# Nanobody variants against an Elusimicrobiota acylphosphatase

The target is an acylphosphatase from an unclassified member of the Elusimicrobiota, possibly one domain of a longer protein. The binder is a 121-residue nanobody, numbered sequentially rather than by an antibody scheme.

Target sequence: MRMHMLIKGKVQGVGYRFFTVQAANKMGLKGWVQNLPDGDVEAEVQGTEELISSFVNHLKKGHAWARVDSMQTEPLPEKSGESDFEIRG

Starting nanobody: QVQLVESGGGLVQAGGSLRLSCAASGRTSSILIMGWFRQAPGKEREFVAVVLVSSGDADYAHSVKGRFTISRDNAKNTVYLQMNSLKPEDTAVYYCAVYLVRSTGFDFDYWGQGTQVTVSS

Predicted structure:
Amino acid sequence: MRMHMLIKGKVQGVGYRFFTVQAANKMGLKGWVQNLPDGDVEAEVQGTEELISSFVNHLKKGHAWARVDSMQTEPLPEKSGESDFEIRG
Amino acid sequence: QVQLVESGGGLVQAGGSLRLSCAASGRTSSILIMGWFRQAPGKEREFVAVVLVSSGDADYAHSVKGRFTISRDNAKNTVYLQMNSLKPEDTAVYYCAVYLVRSTGFDFDYWGQGTQVTVSS
């Protein structure tokens, strides 16, 4: 299963992308995360439905210096050939 | 078991510069992220900067972007925070922190003792 994510809130300039990579690594998920010019964070994540659900819930909580106001998710076709979860920009 | 030792704090006038250092020792091969946080009196600890050890990619708090630079000396397991154009609102205790590759929590795994930075007007 693959999922597109658009994350809004106080999510840039607070280490959120690194938090996202951290969570993905712990769960063995593939994909990427990036900052968007408008202050949002965008990601794609691939793994089992159960692991993606845990990942999404984890990211919604945020952390002490980040605030997630909303998260939009949309299913995508799976990709092959990804070996890890990376920061794209 | 990672030990972190910060240095470089002190008193500086507004507009001045300081360079903080954080030396990591112990089981340092498992470090994924190194970073700096700060806590001013009466405020919660806040994010300042992080660097991903593998790529050197960095991220900064908006309040410090363009003024502070995080860097790492891979050979010495040391992270630096170059602080330029300092303002009174940068006054805080600055903490170094590391997050391990295999950590199971959300928070950084090890923290330094902190170093005081005081910026006078």

The target site comprises helical residues R17, F18, F19, Q22, N25 and K26, loop residues Q12 to G15, H63 and W65, and strand residue I87.

All structures, and all verdicts on whether a swap helps, hurts or preserves binding, are computed rather than measured. Each variant is compared with the parent, the best design so far. The first parent is the starting nanobody, which has no reliably modelled pose.

## Variant 1: D to R at position 59, F to I at position 106

This variant is predicted to bind more weakly. It reverses a charge in CDR2 and removes a ring from CDR3, but neither design docks convincingly, so contacts cannot explain the decline. The parent stays.

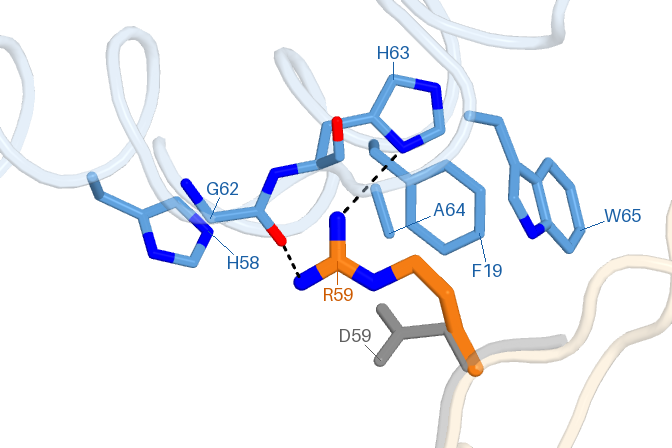
D to R at position 59 near target F19, H63 and W65, with the old binder laid onto the new pose (old side chain gray, new orange, target residues blue). These views use one predicted model apiece and draw its polar contacts as dashes; the text follows the consensus of the predictions, so the two can differ.

## Variant 2: G to N at position 105, F to Y at position 106

Predicted affinity holds about level. Both swaps add polar groups to CDR3, yet the pose remains uncertain and neither is kept.

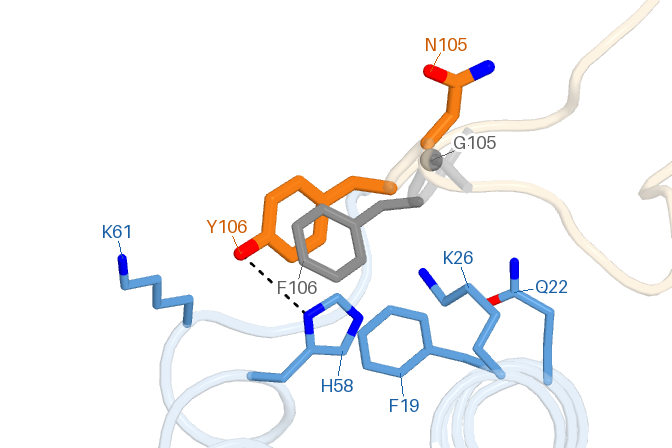
G to N at position 105 and F to Y at position 106, with target F19, Q22 and K26.

## Variant 3: I to F at position 33, V to I at position 50, S to D at position 103, D to W at position 107

The variant comes out ahead in the prediction and becomes the parent. A defined pose now appears. In CDR3, W107 lies against target F18, F19 and W65, while D103 grazes target K26. F33 in CDR1 meets target F18 and Q22, and I50 in CDR2 also rests on that F18. Larger nonpolar side chains plausibly suit this aromatic patch, although no single swap can be credited.

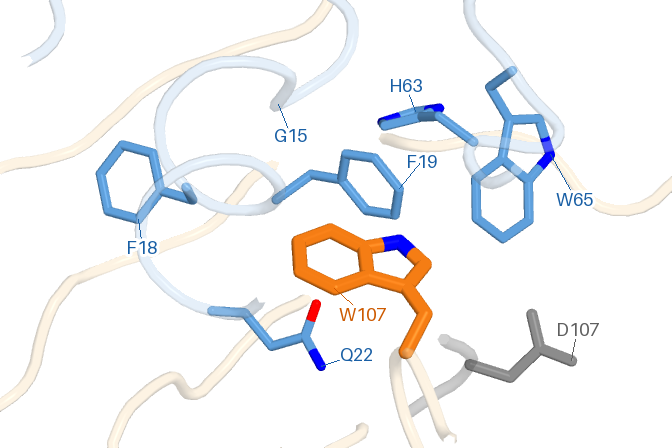
D to W at position 107, with target F18, F19 and W65.

## Variant 4: I to F at position 50, D to S at position 103

Predicted affinity falls, and the parent is retained. Its I50 sits on target F18 and its D103 brushes target K26, whereas the variant has no dependable pose. A ring may be too bulky at position 50, though the charge lost at 103 could also matter.

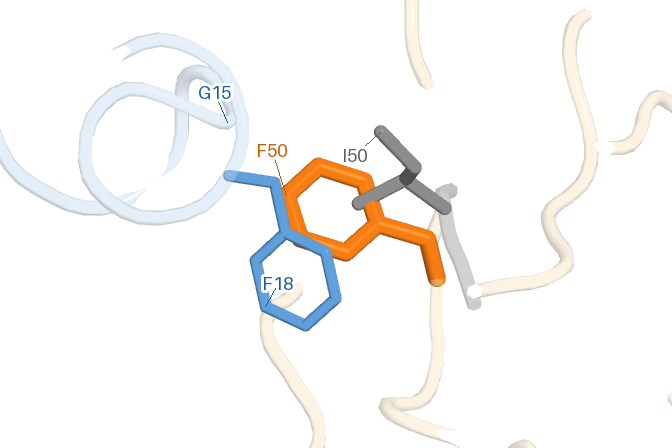
I to F at position 50, with target G15 and F18.

## Variant 5: D to P at position 57, T to I at position 104

The prediction is essentially unchanged, so neither swap is adopted. In CDR2, P57 skims target F18 just as D57 does. In CDR3, I104 gains a faint contact with target K26, where T104 has no consistent partner. Both positions appear peripheral in this parent.

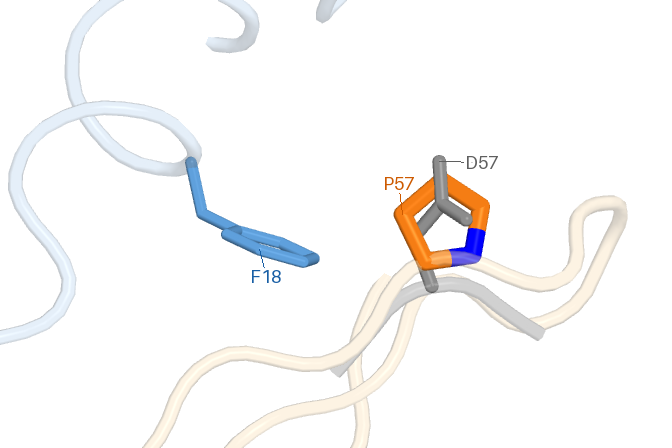
D to P at position 57, beside target F18.

## Variant 6: Y to S at position 99, F to L at position 106

With these CDR3 swaps, the nanobody is predicted to bind more tightly, and both are carried forward. S99 keeps the hydrogen bond that Y99 makes to target Q22, without the ring's packing. L106 only brushes Q22, losing the backbone hydrogen bond of F106.

The gains lie elsewhere. Binder L32 now packs against target Q22, while W107 reaches target G15 and bonds to Q22 through its backbone. Removing the two rings may let their neighbors settle closer.

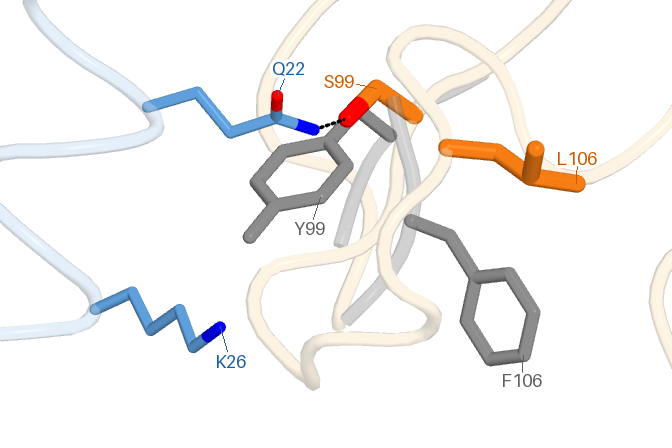
Y to S at position 99 and F to L at position 106, with target Q22 and K26.

## Variant 7: F to Y at position 33, L to V at position 52

This pair comes out behind in the prediction and is dropped. Y33 still covers target F18 and Q22, and V52, like L52 in CDR2, still meets F18. However, binder L32 loses its packing on target Q22. The added hydroxyl or the shorter side chain may shift the fit around the helix.

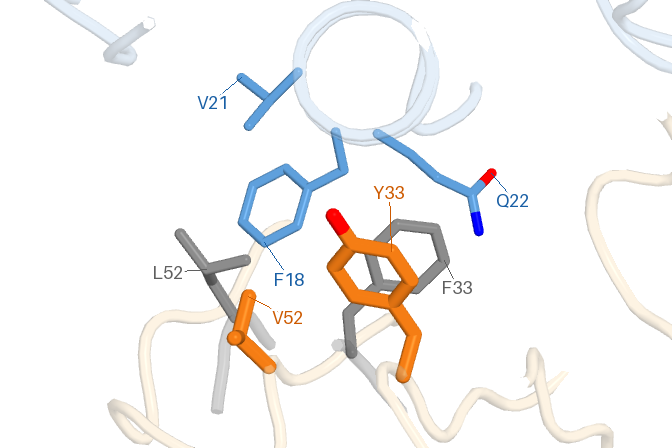
F to Y at position 33 and L to V at position 52, with target F18, V21 and Q22.

## Variant 8: L to R at position 32, F to M at position 33, I to P at position 50, L to G at position 106

Predicted affinity falls sharply, leaving the parent in place. Both CDR1 residues let go of target Q22: R32 lies against target N25 instead, and M33 retains only target F18. P50 still meets F18, and G106 grazes target Q22 and K26. Poorer cover of Q22 may contribute, as may the backbone effects of proline and glycine.

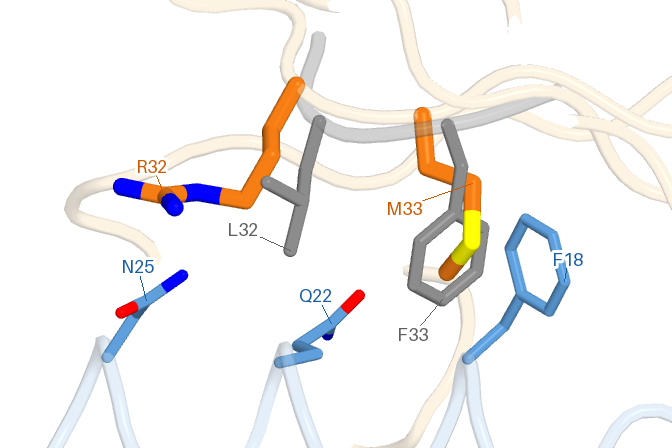
L to R at position 32 and F to M at position 33, with target F18, Q22 and N25.

## Variant 9: D to Y at position 57, W to Q at position 107

The variant is predicted to bind much worse and is discarded. No reliable pose remains. In the parent, D57 only skims target F18 and I87, whereas W107 spans target G15, F19, H63 and W65. Glutamine lacks that broad ring surface, making it the likelier cause, though the swaps are not separated.

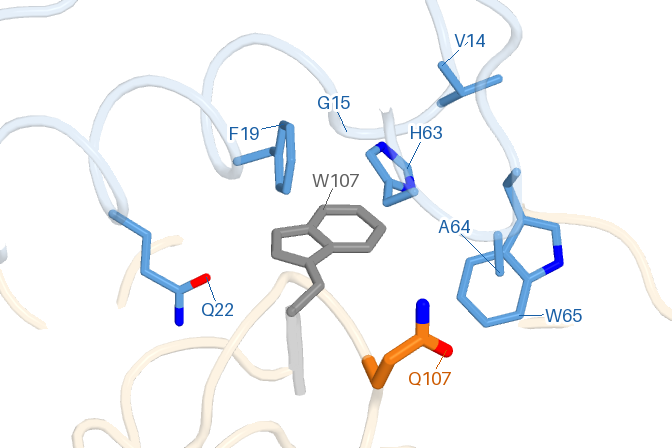
W to Q at position 107, with target G15, F19, H63 and W65.

## Variant 10: L to Q at position 106, W to Y at position 107

This variant comes out behind the parent in the prediction and is not kept. Q106 turns a light touch on target Q22 into a backbone hydrogen bond. Y107 retains the contacts with target F19, Q22, H63 and W65, but hydrogen-bonds to the backbone of target G15 instead of packing there. The new bonds may not repay the lost nonpolar surface.

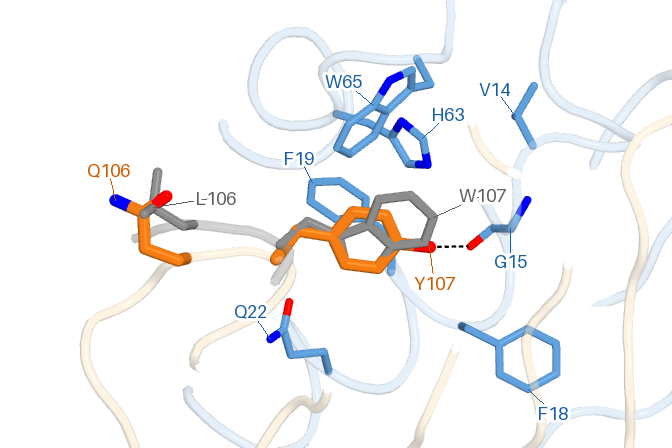
L to Q at position 106 and W to Y at position 107, with target G15, F19, Q22 and W65.

## Variant 11: F to I at position 33, W to N at position 107

Weaker binding is predicted, and the parent stands. I33 keeps target F18 but loses Q22. N107 gives up the tryptophan's packing and only grazes target Q22. Binder F47 gains contact with target W65, L106 with target H58, and the G105 backbone bonds to target K26. These additions apparently cannot replace the two aromatic side chains.

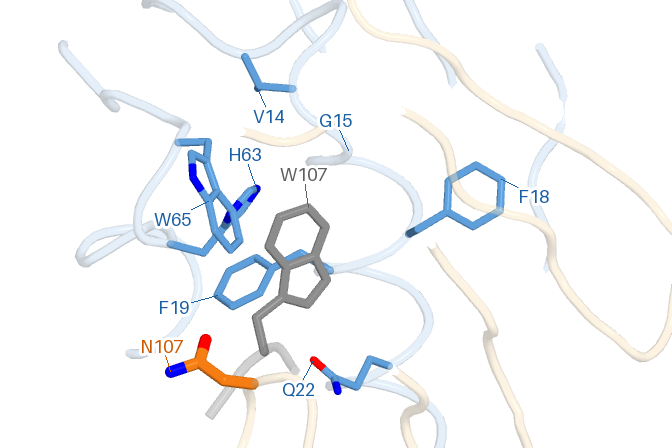
W to N at position 107, with target F19, Q22, H63 and W65.

## Variant 12: A to V at position 58, D to Y at position 103

Predicted affinity rises, making this the new parent. Y103 packs against target K26, which D103 only brushes. A ring can lie along the lysine's hydrocarbon stem, which may be worth more than a loosely placed opposite charge. In CDR2, V58 adds a light touch on target R17 to that on F18, and neighboring D57 now packs against target I87. Either swap could supply the gain.

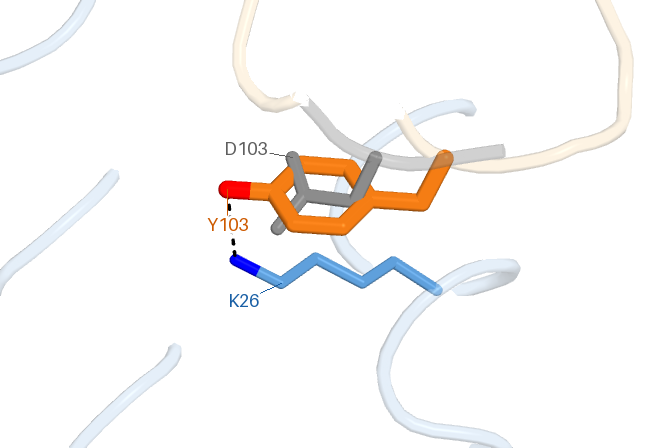
D to Y at position 103, beside target K26.

## Variant 13: Y to D at position 103, T to I at position 104

The variant is predicted to bind worse, so Y103 and T104 stay. D103 trades packing on target K26 for a backbone hydrogen bond, and I104 adds only a glancing contact with that lysine. This fits a preference for a ring at 103, although I104 may share the cost.

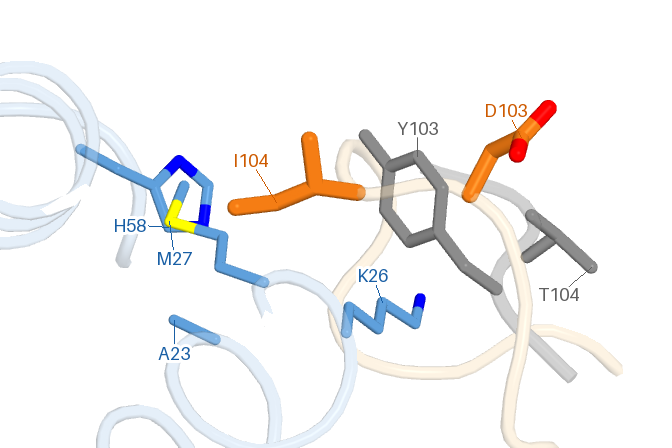
Y to D at position 103 and T to I at position 104, with target A23, K26 and M27.

## Variant 14: L to R at position 32, I to T at position 50, D to N at position 57, L to F at position 106

The prediction puts this variant far behind, and it is rejected. The pose becomes uncertain. In the parent, L32 and the L106 backbone engage target Q22, I50 meets target F18, and D57 meets target I87. Polar replacements at 32 and 50 may undermine the packing, but individual effects are unresolved.

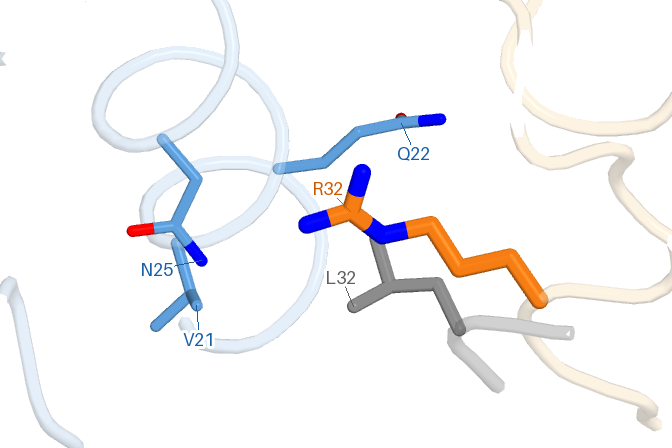
L to R at position 32, with target V21, Q22 and N25.

## Variant 15: I to F at position 50, V to F at position 51, D to I at position 57, W to F at position 107

Predicted affinity falls steeply, and no swap is retained. F107 loses target G15 but adds packing on Q22, while F50 reaches G15 as well as F18. F51 grazes target F18 and I57 meets target I87, as their predecessors do. These modest changes do not explain so large a loss, though crowding by adjacent rings in CDR2 is possible.

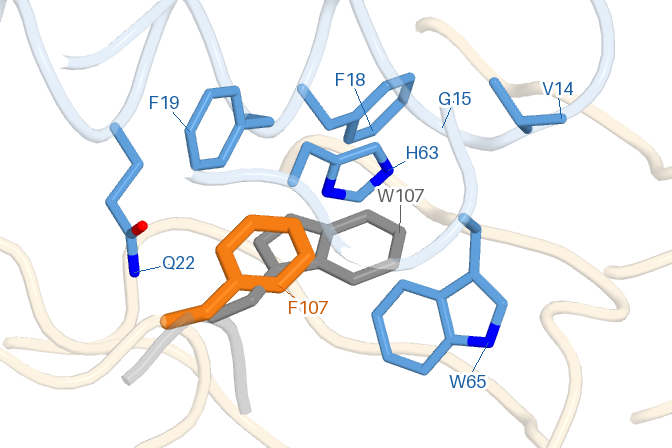
W to F at position 107, with target G15, F19, Q22 and W65.

## Variant 16: D to P at position 57, T to I at position 104

On the current parent, the swaps of variant 5 are predicted to bind much more weakly and are set aside. P57 keeps the contact with target I87, I104 brushes target K26, and the Y103 backbone gains a bond to K26. The contacts do not account for the drop. Proline may be harder to accommodate now that V58 is beside it and position 57 sits against the target.

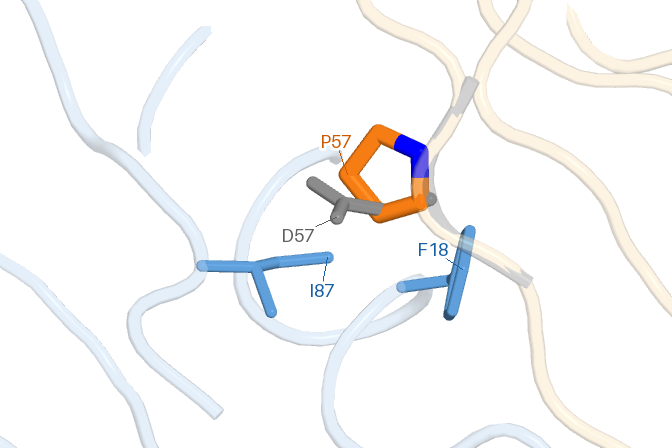
D to P at position 57, with target F18 and I87.

## Variant 17: T to I at position 104, L to F at position 106

These CDR3 swaps come out behind in the prediction, and the parent remains. Neither T104 nor I104 makes a lasting target contact. F106 only grazes target Q22, losing the backbone hydrogen bond of L106, so the loop may sit less favorably.

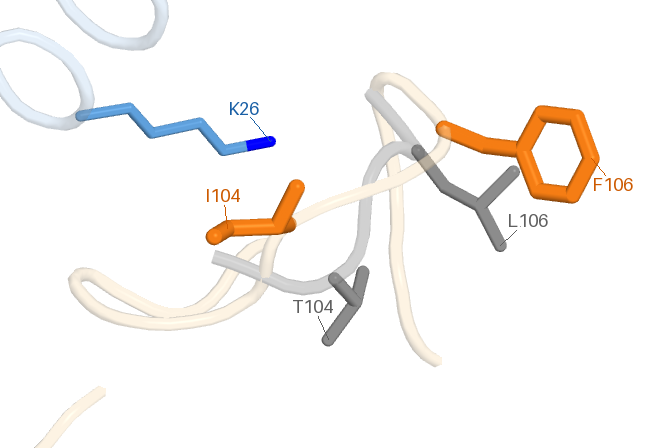
T to I at position 104 and L to F at position 106, near target K26.

## Variant 18: T to I at position 104, G to R at position 105

Predicted affinity falls, and both swaps are dropped. I104 now packs against target Q22 and K26, but binder Y103 loses its packing on K26. R105, like G105, finds no steady partner. Replacing the flexible glycine may reshape CDR3 at the tyrosine's expense.

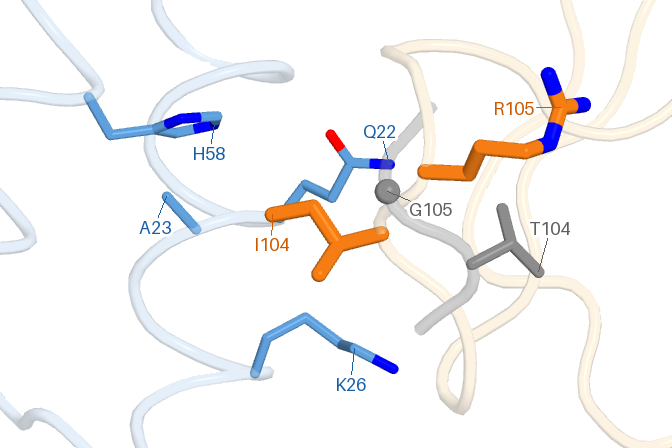
T to I at position 104 and G to R at position 105, with target Q22, K26 and H58.

## Variant 19: D to P at position 57, L to F at position 106

Much weaker binding is predicted, so the parent is kept. P57 loses target I87 and merely skims F18, while F106 preserves the backbone bond to target Q22. Variant 16 shares the proline and the large drop despite keeping I87, which suggests a backbone constraint rather than one missing contact.

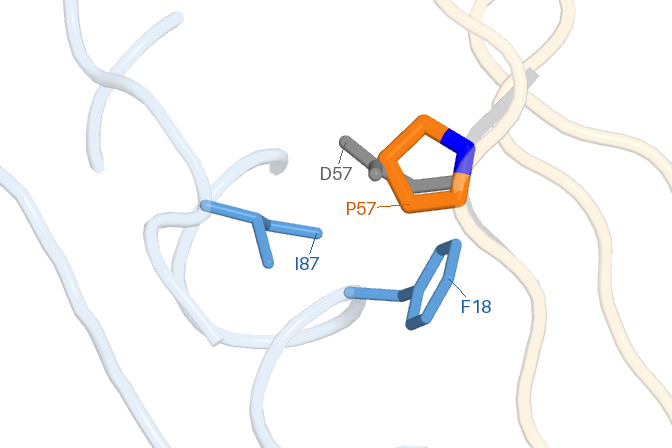
D to P at position 57, with target F18 and I87.

## The final design and what the target favors

Variant 12 is the best overall and is predicted to bind far better than the start, with moderate confidence in its interface. It carries the new residues F33, I50, V58, S99, Y103, L106 and W107.

Final nanobody: QVQLVESGGGLVQAGGSLRLSCAASGRTSSILFMGWFRQAPGKEREFVAIVLVSSGDVDYAHSVKGRFTISRDNAKNTVYLQMNSLKPEDTAVYYCAVSLVRYTGLWFDYWGQGTQVTVSS

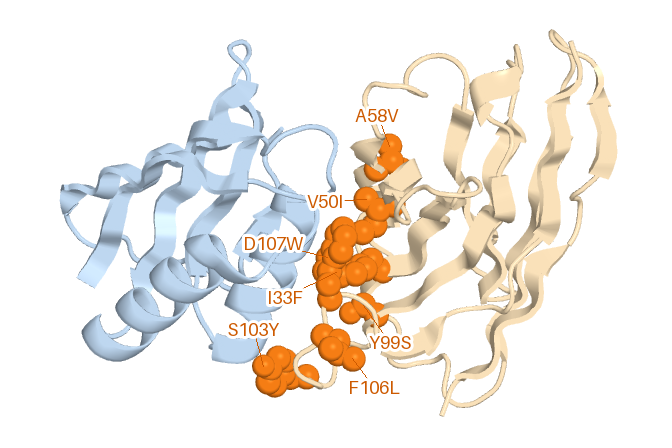
The final complex, with the target pale blue, the binder pale orange and side chains that differ from the start as orange spheres.

The predictions favor nonpolar cover for the target's aromatic patch. Binder W107 spans target G15, F19, H63 and W65, and every variant replacing it falls behind, though always alongside other swaps. Target F18 is best served by a phenylalanine at 33 with aliphatic I50 and L52. The framework extends this surface: F37 and F47 meet target W65, and F47 also covers target G13 to G15.

Polar contacts complete the modelled interface. Target Q22, flanked by binder L32 and F33, hydrogen-bonds to the small S99 and the backbones of L106 and W107. Binder D59 forms a salt bridge with target R17, while framework H62 and R45 bond to target Q12 and W65, respectively, through backbone groups. Toward the edges, the predictions favor a tyrosine at 103 against target K26 and retaining D57 against target I87.

They discourage smaller side chains at 107, a ring or polar residue at 50, arginine at 32 and, in the final background, proline at 57, isoleucine at 104 or phenylalanine at 106. Because all swaps come in combination, these preferences are inferences. Added hydrogen bonds repeatedly accompany weaker predicted binding, so preserving the existing packing appears to matter more.